Scientist: What surface does this nanobody cover on its target, a post-transcriptional regulator from the Terrabacteria group?

Target, possibly a single domain: MDFEFSSKEELYQRVKPALRAKAMELKRLGYSHIKENDVWNYLIETKWCKAHDLMLSDIVNDILRANNEKIDMYLKEKLNGDRTQYFDKNLEIL

Starting nanobody: QVQLVESGGGLVQVGGSLRLSCVVSGSIPGIVSMGWYRQAPGKRREMVADIFLSAIRFYAGSVKGRFTISRDNAKKTSYLQMNNVKPEDTGVYYCRLDSYGSYWGQGTQVTVSS

Predicted structure:
């Protein structure tokens, strides 16, 4: 089942509650340096760009269930220049 | 080397239908989005339709309900079904792929005649 949106803003509003909930969890557990965008980009680069037949519910569940330590490792690799600049530029959420 | 080859463009009468295809050749590690843009003479290239993360579709308001984007992952092909075409749909249609880079096709002309 595919979902239709007219803008990235509309998509962001639909997933924003999940991203906000995850960011609050990260802050509570000592990962205050990990922001909503970081969770989003982590999942796109490591999981979603290779996935087939994603549902909106899968996206929401993946956000909420993402492993905090793996996200932290992803960010450390990215800051060391191990990941391409492309994903940062092309995955902008409003 | 990643290459995008569009086909299916041409002349179509107002109210008619046309199907565009875009085949991706080469090795790609993953697809963030795959979609269609168009450029009319004297205007900027604008998004027509896009599939984000294999599931989420964006459509320009001017084509919503008339155009349908789809993707065949096995064939690495994107399709744009254009129904009930209007004169303002005339332009060059470009396929776009976002992965670890952004790639564009050469474009295919669509001309809507009365």
């Amino acid at each position: 089942m595919d979902f239709e949106f007219s803008s990235k803003e509309e998509l962001y509003q639909r997933v924003k509650p999940a991203l906000r909930a995850k960011a609050m969890e990260l802050k509570r557990l000592g990962y205050s340096h990990i922001k909503e965008n970081d969770v989003w980009n982590y999942l796109i680069e490591t999981k979603w760009c290779k996935a087939h037949d994603l549902m909106l519910s899968d996206i929401v569940n993946d956000i909420l269930r993402a492993n905090n330590e793996k996200i932290d490792m992803y960010l450390k690799e990215k800051l060391n220049g191990d990941r391409t600049q492309y994903f940062d530029k092309n995955l902008e959420i409003l | 080397q990643v290459q995008l080859v569009e086909s299916g463009g041409g002349l179509v009468q107002v109210g008619g239908s046309l199907r565009l295809s875009c085949v991706v050749s080469g090795s790609i590690p993953g697809i963030v989005s795959m979609g269609w843009y168009r450029q009319a003479p004297g205007k900027r290239r604008e998004m027509v339709a896009d599939i984000f993360l294999s599931a989420i579709r964006f459509y320009a308001g001017s084509v919503k309900g008339r155009f349908t984007i789809s993707r065949d992952n096995a064939k690495k092909t994107s399709y744009l079904q254009m129904n009930n075409v209007k004169p303002e749909d005339t332009g060059v249609y470009y396929c776009r792929l976002d992965s670890y880079g952004s790639y564009w096709g050469q474009g295919t002309q669509v001309t809507v005649s009365s």

Colleague: It covers a strand near the target's N-terminus and the neighboring helices and loops. Numbering runs sequentially along each chain, without an antibody scheme. All structures and binding effects here are computed estimates, untested by experiment.

CDR2 makes most of the contacts. Binder Arg57 and Tyr59 form backbone hydrogen bonds with the target strand around Phe5, while binder Phe52 and Leu53 meet a hydrophobic patch of target Leu11, Trp40, Ile44 and Trp48. CDR1 and CDR3 reach toward target Cys49, Tyr86 and Phe87.

Scientist: What does the replacement Phe58Met do in the binder's CDR2?

Colleague: The predicted effect is neutral. Like the ring it replaces, methionine lies against target Phe5, Ser7, Lys8 and Leu11, suggesting that a flexible nonpolar chain serves equally well. The starting sequence remains the working design.

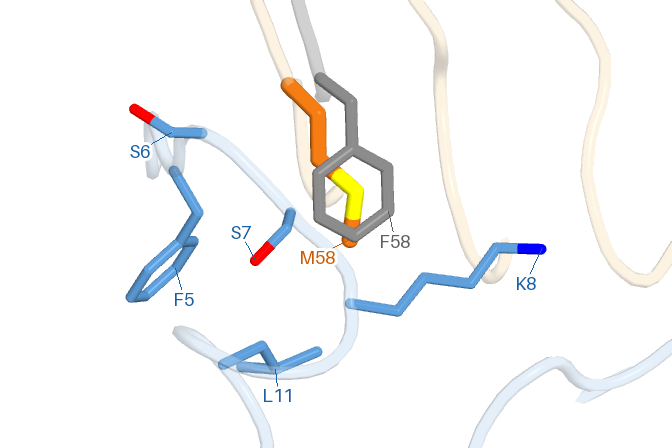
Phe58Met beside target Phe5, Ser7, Lys8 and Leu11, with the old side chain gray, the new one orange and target residues blue. The close-ups each come from a single predicted structure, whose polar contacts are dashed; a bond that most other predictions lack is treated as absent in the text.

Scientist: And Leu53Gln/Ala55Asn, in the same loop?

Colleague: That is a far poorer predicted binder, with no reliable placement on the target. Binder Leu53 rests on target Ile44 and Trp48, and binder Ala55 on target Leu54. Polar amides may suit those greasy contacts badly, though neither replacement can be blamed alone.

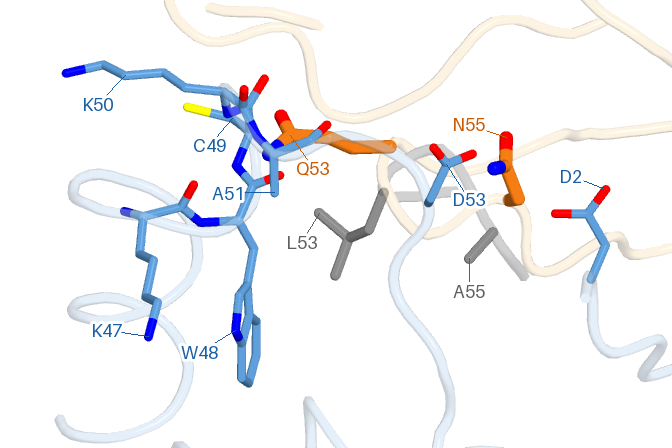
Leu53Gln/Ala55Asn laid onto the earlier pose, near target Trp48, Cys49 and Asp53.

Scientist: How about Leu53Val with Gly101Asp in CDR3?

Colleague: The predicted effect is negative, and the pose is uncertain. Valine may be too short to reach target Ile44 and Trp48 as leucine does. But aspartate also adds charge where glycine only grazes target Tyr86, so the cause is unresolved.

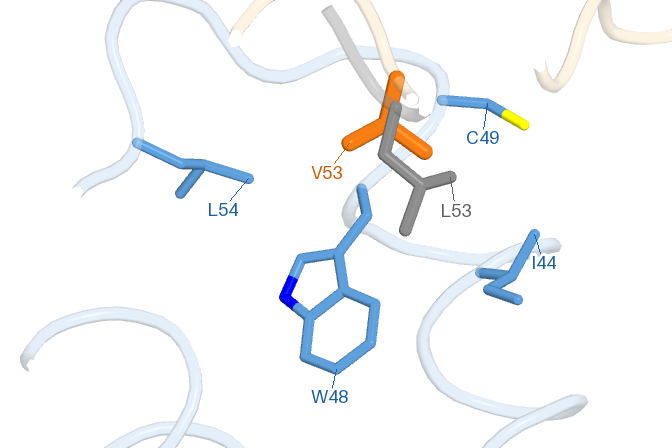
Leu53Val with target Ile44, Trp48 and Leu54.

Scientist: What happens with Gly30Asn in CDR1?

Colleague: The score is essentially unchanged. Glycine brushes target Cys49, and asparagine makes only glancing contact with target Glu45, Cys49 and Tyr86. Binder Tyr100 gains a hydrogen bond to target Glu45, without evident benefit. The working design stays.

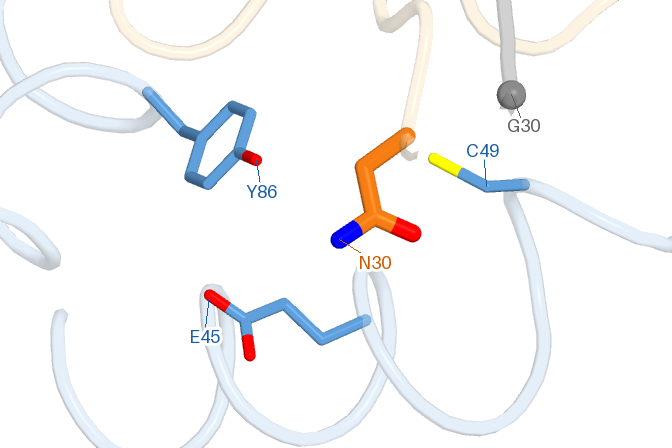
Gly30Asn near target Glu45, Cys49 and Tyr86.

Scientist: What of Ile31Phe/Ser54Asn/Ala55Ser/Phe58Met?

Colleague: The modelled interface improves, and this becomes the working design. Binder Ser54 hydrogen-bonds to the backbone of target Ala51, whereas Asn54 also reaches that of Cys49. Binder Ser55 adds bonds, impossible for alanine's methyl group, to the backbone of target Asp53 and Leu54. Binder Ser33 and Asp98 now engage target Lys8.

Meanwhile, binder position 31 loses its backbone bond to target Cys49, and Met58 keeps the old ring's contacts. Since Phe58Met alone is neutral, the new polar contacts are a plausible explanation, but no single replacement earns the credit.

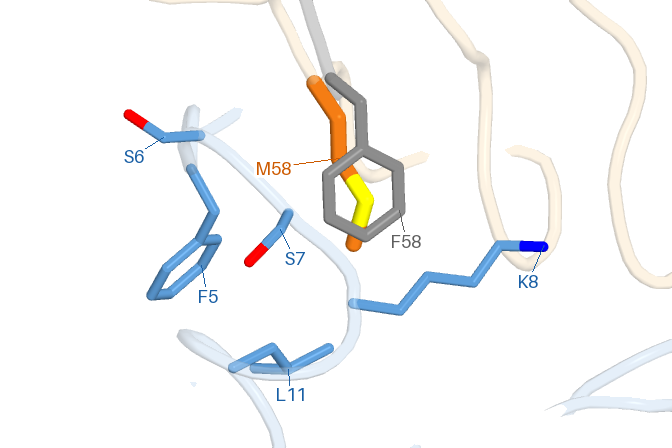
Phe58Met against target Phe5, Ser7, Lys8 and Leu11.

Scientist: From there, what does Ser33Gln/Asp50Ala/Ser55Ala/Gly101Ser do?

Colleague: It is far inferior by the score and has no dependable pose. In the working design, target Lys8 has a hydrogen bond with binder Ser33 and a salt bridge with binder Asp50. This set alters the first partner, removes the second's charge and deletes the Ser55 hydroxyl. Any of these could matter, as could the replacement at Gly101, despite its lack of lasting contact.

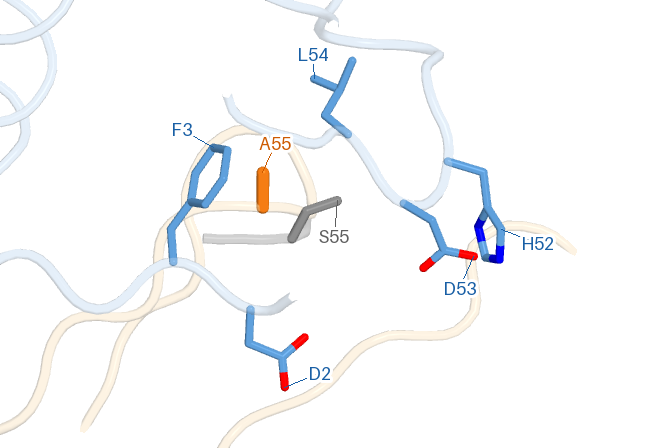
Ser55Ala near target His52, Asp53 and Leu54.

Scientist: And Val32Ile/Phe52Tyr/Arg96Asn/Ser102Thr, across the CDRs?

Colleague: The modelled interface deteriorates sharply. Binder residue 32 leaves target Ile44 and Phe87 for Tyr86. Binder Tyr52 keeps target Lys8 and Leu11 but loses Trp40, perhaps because its hydroxyl fits poorly among nonpolar groups. Binder positions 96 and 102 have little contact before or after, so I suspect the lost hydrophobic packing.

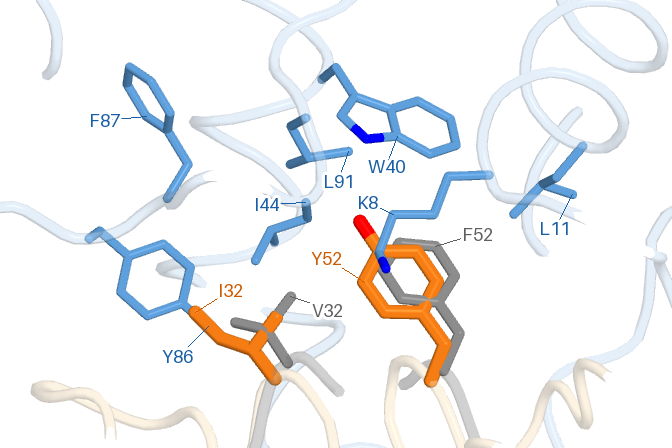
Phe52Tyr and Val32Ile among target Leu11, Trp40, Ile44, Tyr86 and Phe87.

Scientist: What about Gly30Ile?

Colleague: It is a better predicted binder and takes over as the working design. Isoleucine settles against target Cys49, where glycine has no stable contact. Binder Tyr100 gains a hydrogen bond to target Glu45, while binder Asn54 loses its bond to target Ala51. That Tyr100 bond also appears with the neutral Gly30Asn, so nonpolar packing is the likelier benefit.

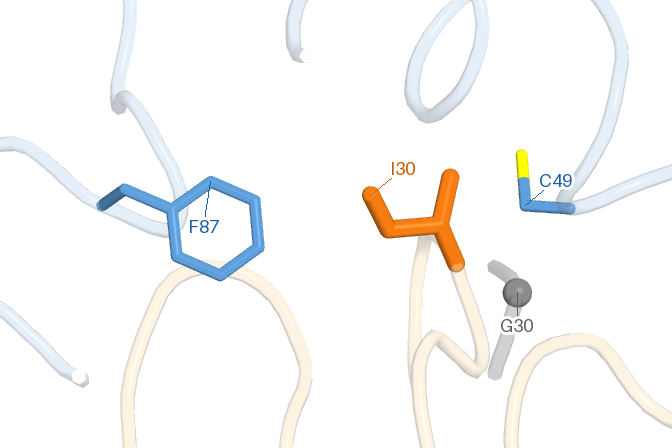
Gly30Ile beside target Cys49 and Phe87.

Scientist: How does Met34Ile/Asp98Glu fare, in CDR1 and CDR3?

Colleague: The predicted effect is positive, so both are carried forward in the working design. The contacts do not explain it. Neither new residue touches the target consistently, and the salt bridge from binder Asp98 to target Lys8 disappears. Binder Asn54 regains its bond to target Ala51, but binder Ser55 loses its bond to target Asp53, and binder Arg96 now sits near the like-charged Lys8.

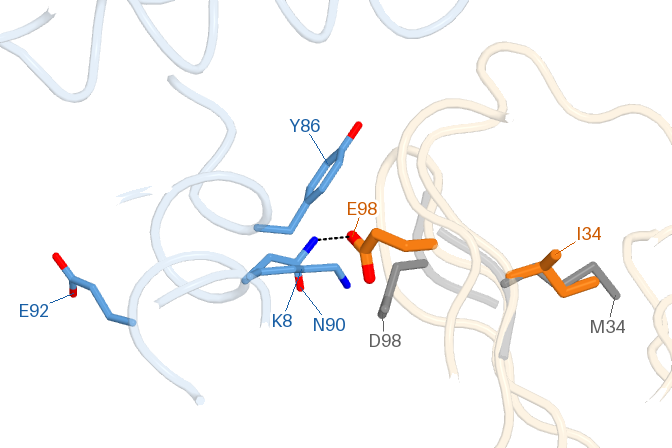
Asp98Glu and Met34Ile, with target Lys8, Tyr86 and Asn90.

Scientist: What does Ile30Phe do?

Colleague: The modelled interface deteriorates. In the working design, binder Ile30 now fits against target Glu45, Cys49 and Phe87. Phenylalanine retains Cys49 and Phe87 but loses Glu45, suggesting that shape matters as well as hydrophobicity.

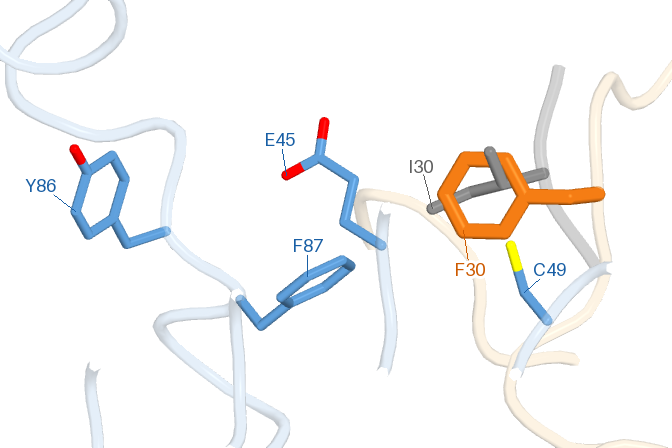
Ile30Phe with target Glu45, Cys49 and Phe87.

Scientist: And Met58Lys?

Colleague: The predicted effect is strongly negative, and no trustworthy pose emerges. Lysine would bring a positive charge to where methionine covers target Phe5 and Leu11, right beside target Lys8. Burying that charge near another is probably costly.

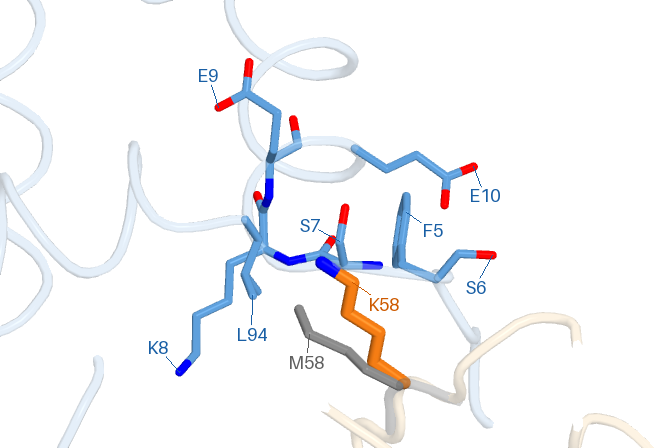
Met58Lys laid onto the earlier pose, near target Phe5, Ser7 and Lys8.

Scientist: What about Ser33Arg in CDR1?

Colleague: This is a much poorer predicted binder, whose position on the target is unsettled. The small serine hydrogen-bonds to target Lys8. Arginine is far larger and positively charged, so it may both crowd and repel that lysine.

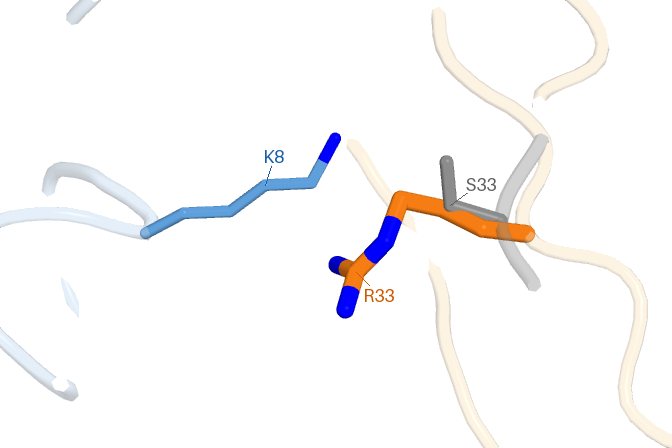
Ser33Arg laid onto the earlier pose beside target Lys8.

Scientist: How does Arg96Ser/Gly101Ala come out, within CDR3?

Colleague: It is greatly inferior by the score, without a convincing pose. Removing binder Arg96 should ease repulsion from target Lys8, and Gly101 has no regular contact to lose, so the contacts offer no explanation. Either residue might support the loop's shape.

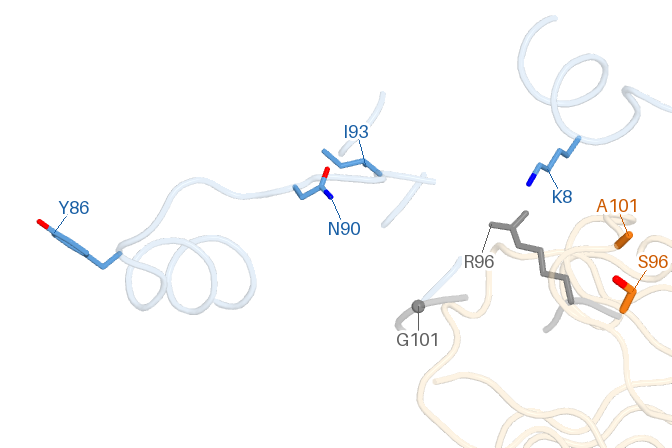
Arg96Ser/Gly101Ala with target Lys8, Tyr86 and Asn90.

Scientist: And Asn54Arg/Met58Phe?

Colleague: That design is a poorer predicted binder. Arginine leans on target Lys50, giving up asparagine's bonds to the backbone of target Cys49 and Ala51. Binder Asp50 also loses its salt bridge, and Ser55 its backbone bond. Phenylalanine keeps methionine's contacts and adds target Ser6. Because those two are interchangeable in the starting design, arginine is the likelier cause.

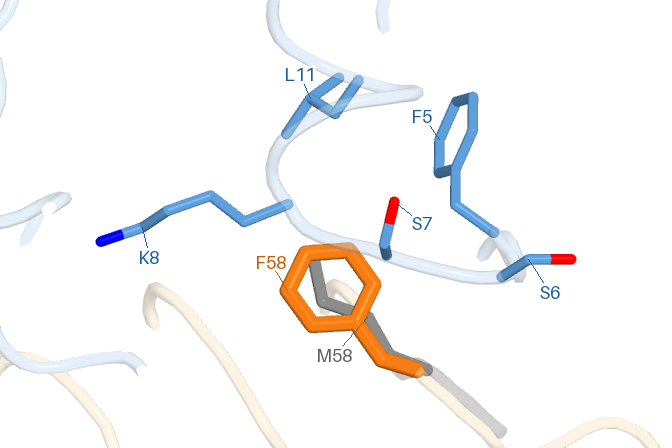
Met58Phe against target Phe5, Ser6, Lys8 and Leu11.

Scientist: What happens with Ile30Asn?

Colleague: It is inferior by the score. Asparagine still meets target Cys49 but lacks isoleucine's packing on Glu45 and Phe87, and new contacts from binder Ser55 and Glu98 evidently fail to compensate. This agrees with asparagine offering no advantage over glycine.

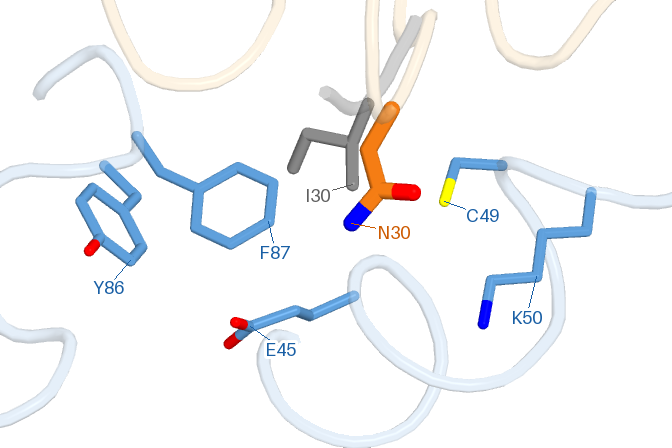
Ile30Asn near target Glu45, Cys49 and Phe87.

Scientist: What of Phe31Arg/Ser55Ala/Ile56Tyr/Ser99Asn?

Colleague: The predicted effect is heavily negative, with no well-defined pose. Binder Ile56 nestles against target Phe3, Phe5 and Leu11, where tyrosine may be too bulky, and alanine cannot make serine's bond to the backbone of target Leu54. Binder Phe31 and Ser99 only skim the target, though their replacements could contribute too.

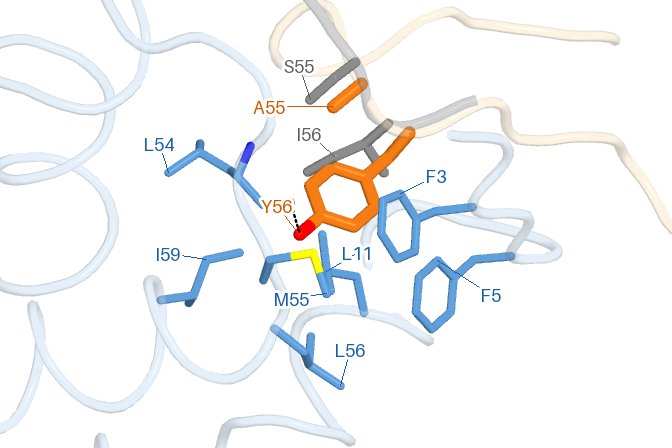
Ile56Tyr and Ser55Ala near target Phe3, Phe5, Leu11 and Leu54.

Scientist: How about Phe52Trp alone?

Colleague: The modelled interface deteriorates severely. Tryptophan keeps target Leu11, Trp40 and Ile44 and trades Lys8 for Trp48, but its neighbors suffer. Binder Leu53 loses target Ile44, and binder Asn54 loses its bonds to the target backbone. The larger ring seems to push the loop out of position.

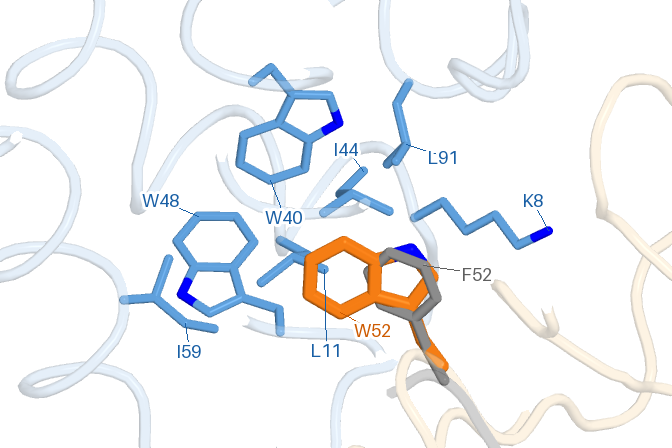
Phe52Trp among target Leu11, Trp40, Ile44 and Trp48.

Scientist: And Met58Gln?

Colleague: By the score it is far inferior. Glutamine keeps only target Ser7, losing Phe5, Lys8 and Leu11. Binder Ile56 also lets go of target Phe5, and binder Ile30 and Val32 of target Phe87. Since glutamine resembles methionine in size, polarity is the probable problem, consistent with the lysine result.

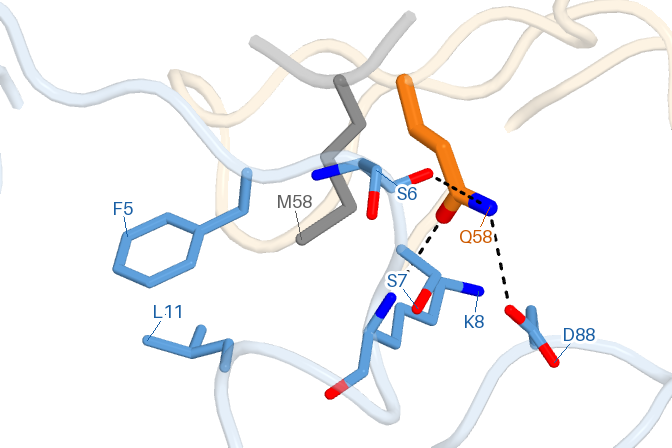
Met58Gln with target Phe5, Ser7, Lys8 and Leu11.

Scientist: What does Phe52Leu/Glu98Asp/Ser99Asn/Gly101Thr do?

Colleague: It makes a far poorer predicted binder, which cannot be placed with confidence. Leucine may underfill the space that phenylalanine occupies among target Lys8, Leu11, Trp40 and Ile44. The replaced CDR3 residues have little or no contact, but changing them could reshape that loop, so the blame cannot be assigned.

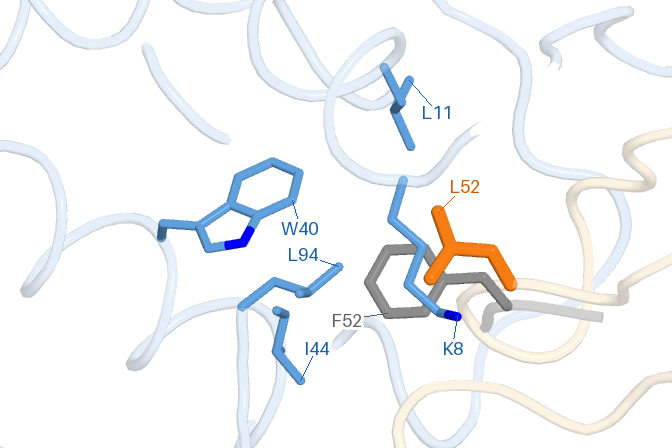
Phe52Leu near target Lys8, Leu11, Trp40 and Ile44.

Scientist: Which design is best overall?

Colleague: The working design, carrying Gly30Ile/Ile31Phe/Met34Ile/Ser54Asn/Ala55Ser/Phe58Met/Asp98Glu. It is a far better predicted binder than the start, and its interface is modelled with confidence.

Its sequence: QVQLVESGGGLVQVGGSLRLSCVVSGSIPIFVSIGWYRQAPGKRREMVADIFLNSIRMYAGSVKGRFTISRDNAKKTSYLQMNNVKPEDTGVYYCRLESYGSYWGQGTQVTVSS

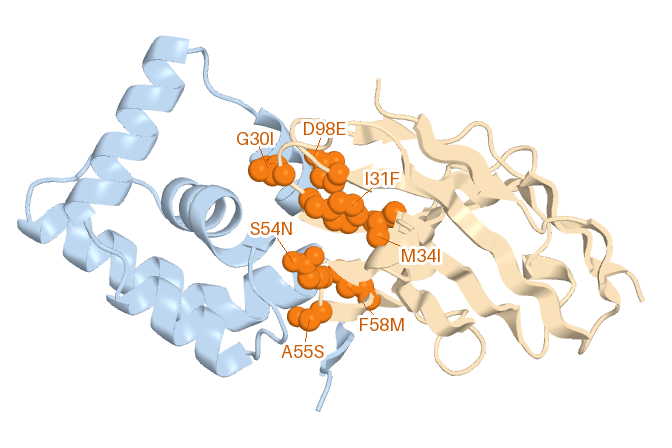
The whole final complex, with the target pale blue, the binder pale orange and side chains that differ from the start as orange spheres.

Scientist: So what does this target want from a binder?

Colleague: The predictions favor closely fitted nonpolar side chains beside the backbone pairing of binder Arg57 and Tyr59 with target Phe5. Single replacements give the clearest guidance: phenylalanine at binder position 52 against target Leu11, Trp40 and Ile44, methionine or phenylalanine at 58 over target Phe5 and Leu11, and isoleucine at 30 by target Cys49 and Phe87. Combined replacements more tentatively support keeping binder Val32, Leu53 and Ile56.

Around that core, the models favor small polar groups: binder Asn54 and Ser55 for the target's backbone, and binder Ser33 and the acidic Asp50 for target Lys8. They argue against positive charge at binder positions 33 and 58, a polar side chain at 58, and oversized rings at 30 and 52. Binder Arg96 and Gly101 also seem safer left alone, although they are only ever changed alongside other residues.